# Nanobody mutants against a bacterial DnaJ domain-containing protein

The target, a DnaJ domain-containing protein from bacteria: KESEQIKIDKAYKLLNVSQGEELSEIKKRFKKLLYKYHPDRVYNQGQEVVDKYTLTFQSIQAAFETIQADKSTQTTLRAS

The starting nanobody, numbered sequentially like the target: QVQLVESGGGPVEAGGSLRLSCAASGRTDDILAAAWFRQAPGKEREFLSVLIWIVNLPSIADSVKGRFTMSRDPAKITVYLQMNGLKPEDTAVYYCAAGESFPFGEFDSPDGYDDWGQGTQVTVSS

Here is the predicted structure of the unmutated complex.
């Protein structure tokens, strides 16, 4: 079994960002990675390469979504 | 830092099935990706499948798609390779690997993984 905190920790680690960084800075790195690994950039290199980029792209998205949720939870806890 | 132990290999008749397990121990919270590879005698290590932990959706190599599936036990730090419709050409040593860094686009390269098990032999008789 994995705790939600472990999943959160893995998301920050995947994007190679610290949990203390501001969301705005993390978003800049996220956008650069999404652009670099967008499957459309390799559409003419064969399905195997497209599939690798697609999985990478999806992984970057999932990590950022997890980080966004984590930052939102931190904001909610401060407000309460 | 992560120790991996494969099990579930052995002899099997053509057309048969096997389920391989890979048990992880040590700093398992550091794992970002897990993969299965195999190596037949005289050949290079061949990528079979990868599972990215936070996506929890495996990717399967075209050569075994439809016959092999990868999964993990959400309650344990264990990944599986279900192999169906086995053929003599599937005879190989099967390896589990784990990435403690994200292997960005290098999922099918052994160089993308930091930790490896010792391997488990699968032998498919005709």

Nothing here is measured, as every structure and outcome is a computed prediction.

## Mutant 1: positions 104 and 105

Under the CDR3 swaps phenylalanine 104 to isoleucine and glycine 105 to alanine, interaction with the target is predicted to be disfavoured. The Phe104 ring lies against the target's Leu33, Tyr37 and Ile60, whereas isoleucine meets Leu14 and Thr56 instead. Ala105 touches the target's Tyr37, and the backbone hydrogen bond to its Thr56 passes from 105 to 104. Leaving that hydrophobic patch is the likely cost.

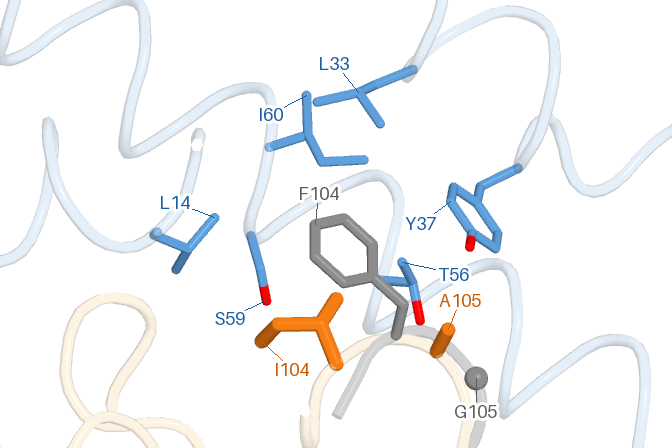
Phenylalanine 104 to isoleucine and glycine 105 to alanine near target Leu33, Tyr37, Thr56 and Ile60, with old side chains gray, new ones orange and target residues blue. Only one of the repeated predictions is pictured each time, with dashes for its possible hydrogen bonds; the text counts only contacts that most of the models share.

## Mutant 2: positions 104 and 112

When it comes to phenylalanine 104 to glycine and glycine 112 to glutamate, modelled binding gets worse. Gly104 offers only a backbone hydrogen bond to the target's Thr56, and the binder's Phe107 slips off that threonine. Position 112, also in CDR3, makes no lasting contact either way, so I suspect the missing ring.

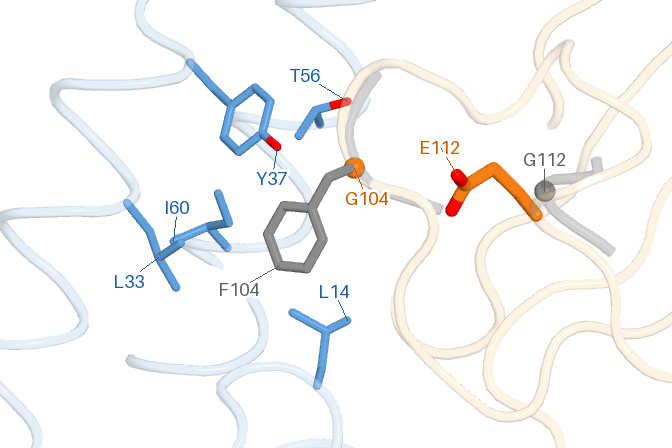
Phenylalanine 104 to glycine and glycine 112 to glutamate, with target Leu33, Tyr37, Thr56 and Ile60.

## Mutant 3: positions 33 and 54

Take alanine 33 to isoleucine in CDR1 and isoleucine 54 to leucine in CDR2. The pair helps predicted binding. Leu54 keeps the target's Ala11 and Ala63 and adds Lys7 and Ala62, though the binder's Val55 loosens from target Ser59. Leucine branches farther from the backbone, which may suit a surface of small alanines. Residue 33 stays off the target but could act indirectly. Both swaps go into the current lead.

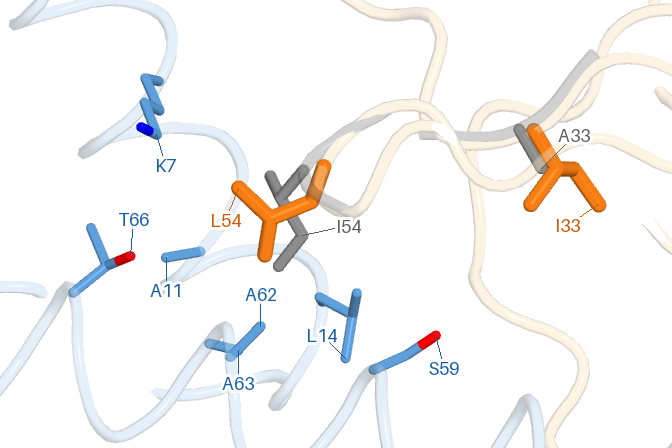
Isoleucine 54 to leucine and alanine 33 to isoleucine, with target Lys7, Ala11, Ala62 and Ala63.

## Mutant 4: positions 30 and 32

With aspartate 30 to phenylalanine and leucine 32 to glutamate in CDR1, predicted binding comes out far weaker than for the current lead. Asp30 normally pairs with the target's Lys13, while Leu32 rests on its Lys10 and Lys13. The mutant cannot be placed reliably, so I have no new contacts to read. Lysine has a greasy stem, and covering it with leucine may be worth more than offering another acid.

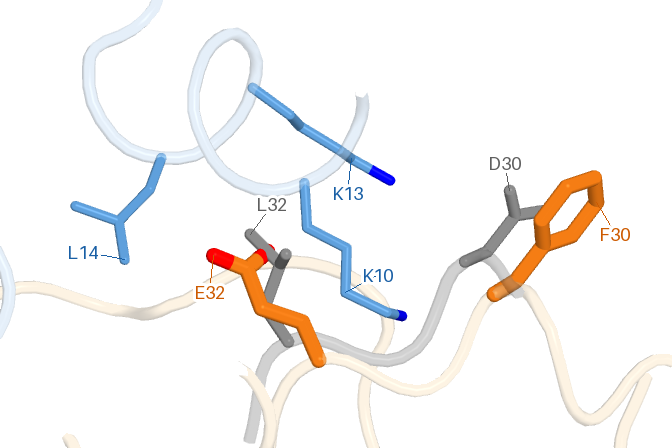
Aspartate 30 to phenylalanine and leucine 32 to glutamate, with target Lys10, Lys13 and Leu14.

## Mutant 5: positions 29 and 104

As a result of aspartate 29 to serine in CDR1 and phenylalanine 104 to glycine, computed affinity decreases. Ser29 keeps the backbone hydrogen bond to the target's Lys10 but lets go of its Ile6. Gly104 again abandons the target's hydrophobic patch, and a new contact from binder Ile52 to target Ser59 apparently cannot compensate.

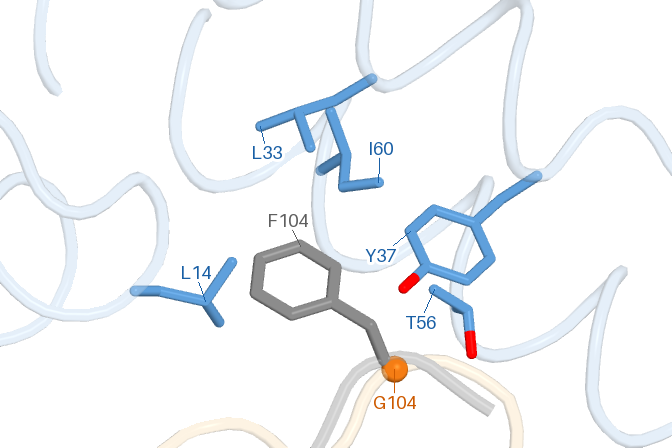
Phenylalanine 104 to glycine, with target Leu33, Tyr37, Thr56 and Ile60.

## Mutant 6: positions 54 and 104

Carrying leucine 54 back to isoleucine and phenylalanine 104 to glycine, the binder is expected to bind far less readily. Ile54 still covers the target's alanines but misses its Lys7. The ring at 104 is gone, as is Gly105's hydrogen bond to target Thr56. The drop exceeds that of the earlier Gly104 mutants, which suggests that leucine at 54 matters.

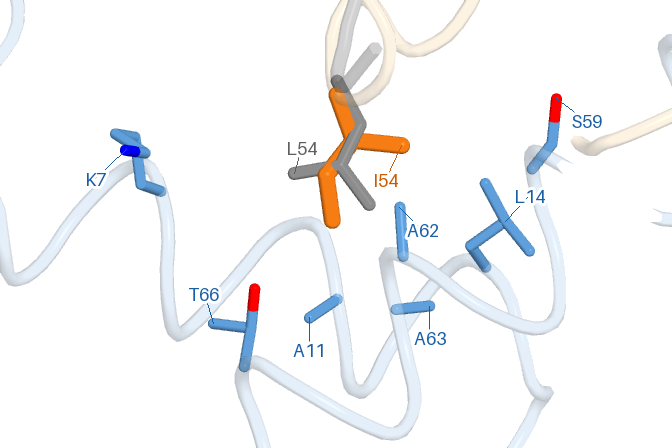
Leucine 54 to isoleucine, with target Lys7, Ala11, Ala62 and Ala63.

## Mutant 7: positions 50 and 52

Under valine 50 to leucine and isoleucine 52 to arginine in CDR2, the modelled interaction is strongly disfavoured. In the current lead, Ile52 sits on the target's Leu55 and Val50 just grazes it. No trustworthy binding position emerges for the mutant. A long, charged arginine seems a poor partner for that leucine, though crowding from Leu50 could contribute.

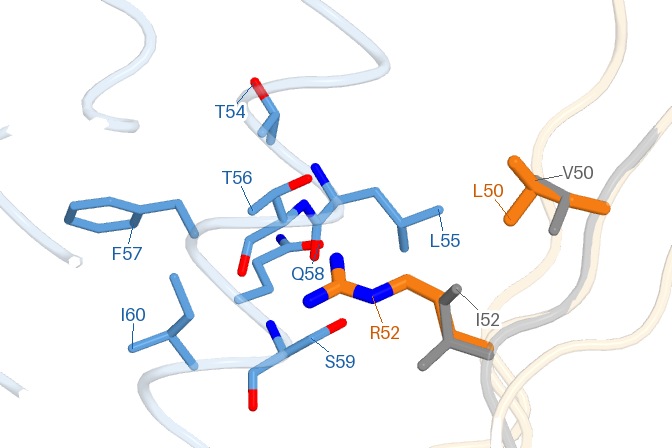
Isoleucine 52 to arginine and valine 50 to leucine, laid onto the earlier design's pose beside target Leu55, Thr56 and Ser59.

## Mutant 8: positions 55 and 58

As for valine 55 to isoleucine and proline 58 to alanine in CDR2, predicted binding gets better. Valine only skims the target's Gln58, Ser59 and Ala62, while isoleucine, one carbon larger, settles onto Gln58 and Ser59. Ala58 brushes target Leu55, where proline had no steady contact, and binder Trp53 loses its hydrogen bond to target Glu2. Snugger packing or a more pliable loop could explain the gain. Both swaps join the current lead.

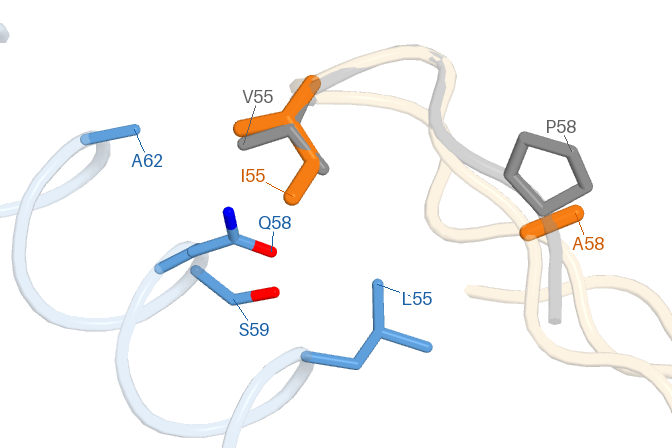
Valine 55 to isoleucine and proline 58 to alanine, with target Leu55, Gln58, Ser59 and Ala62.

## Mutant 9: positions 29 and 105

Consider aspartate 29 to serine with glycine 105 to valine. Predicted binding hardly changes. Ser29 this time keeps aspartate's contacts with the target's Ile6 and Lys10. Val105 trades glycine's hydrogen bond for packing against target Tyr37, Lys52, Tyr53 and Thr56, while the Phe104 backbone takes over the bond to Thr56. The extra packing brings no net gain, and the current lead stands.

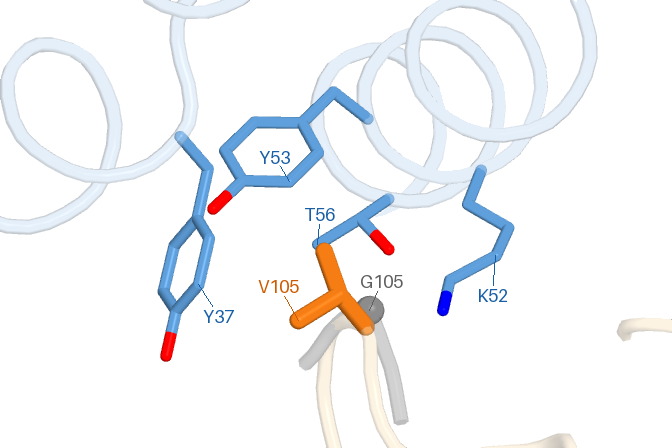
Glycine 105 to valine, with target Tyr37, Lys52, Tyr53 and Thr56.

## Mutant 10: positions 104 and 105

With phenylalanine 104 to glycine and glycine 105 to valine, modelled binding comes out about equal to the current lead's. The ring's contacts vanish as before, but Val105 lies against the target's Tyr37, Lys52, Tyr53 and Thr56. Since the earlier Gly104 mutants all fell, I infer that valine makes up for the ring, as the smaller Ala105 apparently could not. Neither swap is kept.

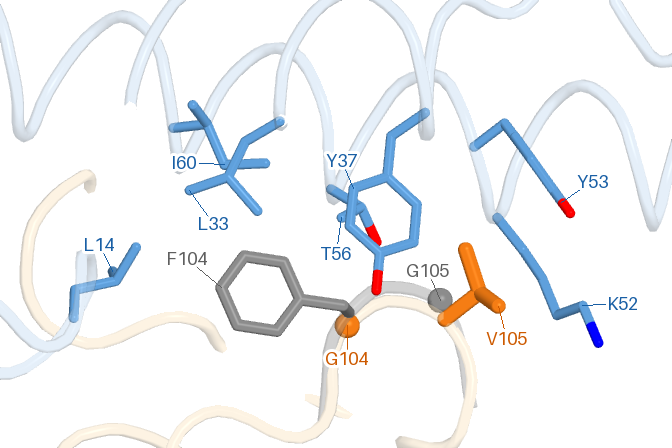
Phenylalanine 104 to glycine and glycine 105 to valine, with target Leu33, Tyr37, Tyr53, Thr56 and Ile60.

## Mutant 11: positions 28 and 55

Following threonine 28 to phenylalanine in CDR1 and isoleucine 55 to glutamine, computed affinity decreases sharply. Either residue at 28 only grazes the target's Lys10. Gln55 leaves target Gln58, hydrogen bonds to the Ser59 backbone and takes up Ala62, which binder Leu54 relinquishes. Burying a polar amide may be costly, but with new contacts also forming at target Glu2 and Leu55, the size of the drop is hard to explain.

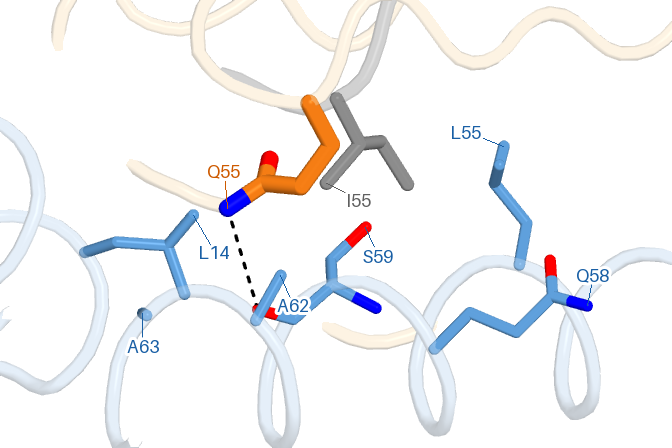
Isoleucine 55 to glutamine, with target Gln58, Ser59 and Ala62.

## Mutant 12: positions 59 and 107

Given serine 59 to glycine in CDR2 and phenylalanine 107 to valine in CDR3, the binder is predicted to bind less readily. Phe107 spans the target's Lys52 and Leu55, whereas valine scarcely reaches Lys52 and Thr56. Binder position 59 is marginal to the interface before and after, so the lost aromatic surface is the likelier cause.

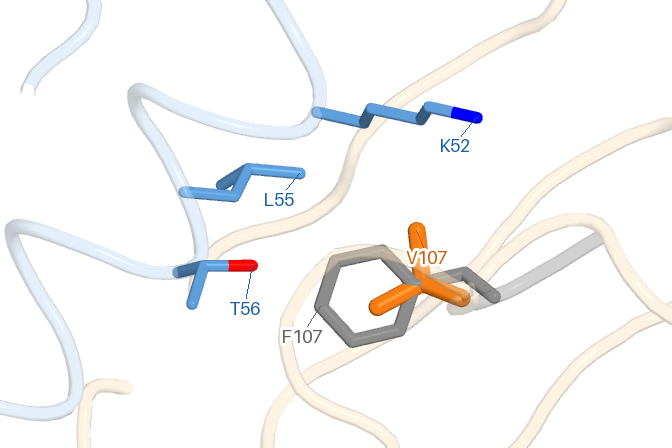
Phenylalanine 107 to valine, with target Lys52, Leu55 and Thr56.

## Mutant 13: positions 30 and 100

Under aspartate 30 to serine and, in CDR3, glutamate 100 to asparagine, the predicted interaction is essentially unaffected. Both positions keep their backbone hydrogen bonds to the target's Lys13, although Asp30's salt bridge goes. That charge pair looks dispensable, so its loss alone probably does not explain mutant 4. The current lead stays.

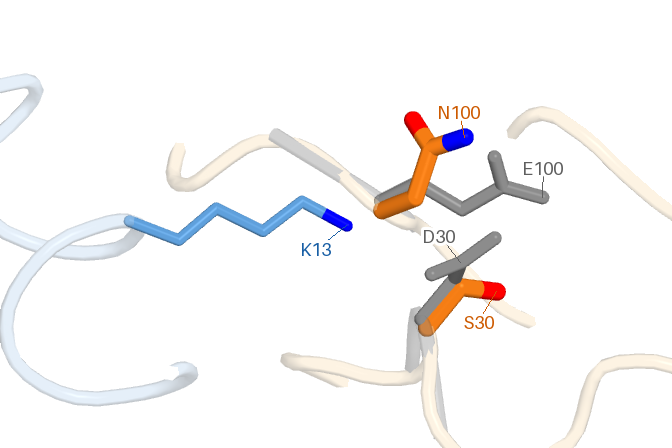
Aspartate 30 to serine and glutamate 100 to asparagine, with target Lys13.

## Mutant 14: positions 32 and 55

Turning to leucine 32 to proline and isoleucine 55 to tyrosine, modelled binding gets worse. The binder shifts on the target. Pro32 gives up leucine's hold on target Lys10 and Lys13, and binder Asp29 loses its contacts. Tyr55 moves from target Gln58 and Ser59 to Leu14, Ala62 and Ala63, with hydrogen bonds to Thr66 and the Ala62 backbone. Either a stiffened CDR1 or the bulky ring could drive the shift.

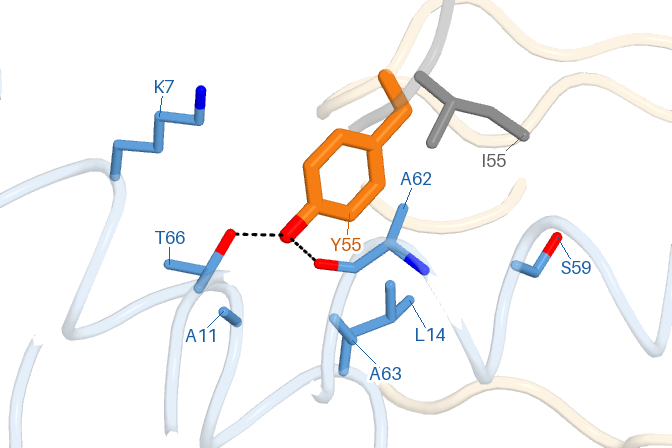
Isoleucine 55 to tyrosine, with target Leu14, Ser59, Ala62, Ala63 and Thr66.

## Mutant 15: positions 100 and 102

Look at glutamate 100 to aspartate and phenylalanine 102 to isoleucine in CDR3. Together they hurt predicted binding. Phe102 bridges the target's Leu14, Thr56 and Ser59, while isoleucine holds only Leu14. Asp100 loses the backbone hydrogen bond to target Lys13, as does binder Asp30. The similarly short Asn100 was tolerated, so I lean toward the missing ring as the cause.

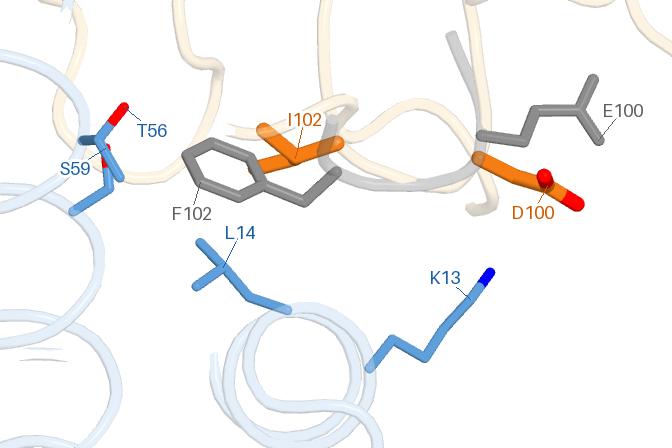
Phenylalanine 102 to isoleucine and glutamate 100 to aspartate, with target Lys13, Leu14, Thr56 and Ser59.

## Mutant 16: positions 54 and 108

With leucine 54 to phenylalanine and, in CDR3, aspartate 108 to glycine, computed binding comes out weaker than for the current lead. Gly108 forfeits the salt bridge and packing with the target's Lys52. Phe54 leaves target Ala11 for Lys10 and Leu14, while binder Asp29 and Trp53 lose contacts with Lys10. The ring may crowd its neighbours, but either swap could be responsible.

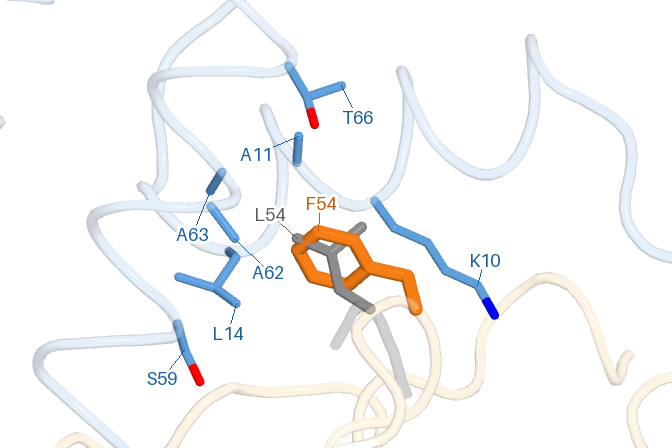
Leucine 54 to phenylalanine, with target Lys10, Ala11, Leu14, Ala62 and Ala63.

## The final design and what the target wants

The best design is mutant 8, carrying alanine 33 to isoleucine, isoleucine 54 to leucine, valine 55 to isoleucine and proline 58 to alanine. It is predicted to bind far better than the starting nanobody, with a confidently modelled interface.

Its sequence: QVQLVESGGGPVEAGGSLRLSCAASGRTDDILIAAWFRQAPGKEREFLSVLIWLINLASIADSVKGRFTMSRDPAKITVYLQMNGLKPEDTAVYYCAAGESFPFGEFDSPDGYDDWGQGTQVTVSS

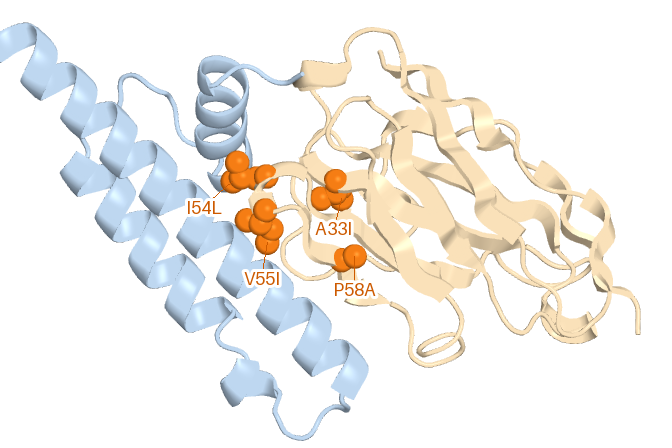
The whole final complex, with the target pale blue, the binder pale orange and side chains that differ from the start as orange spheres.

The predictions favour close hydrophobic cover of the target's helices, though paired swaps leave each residue's share uncertain. In CDR3 that means Phe102 on target Leu14, Thr56 and Ser59, Phe104 on target Leu33, Tyr37 and Ile60, and Phe107 on target Lys52 and Leu55. Only with valine at 105 is losing the 104 ring tolerated. Asp108, paired with target Lys52, seems worth keeping.

In CDR2 they favour medium aliphatic side chains: Ile52 on target Leu55, Leu54 over target Ala11, Ala62 and Ala63, and Ile55 on target Gln58 and Ser59. The target's Lys10 and Lys13 appear to want Leu32 and backbone hydrogen bonds from binder positions 29, 30, 31 and 100, more than acidic partners.

The models argue against shrinking the CDR3 rings without replacement packing, putting charged, polar or aromatic residues on those aliphatic CDR2 sites, and giving up Leu32.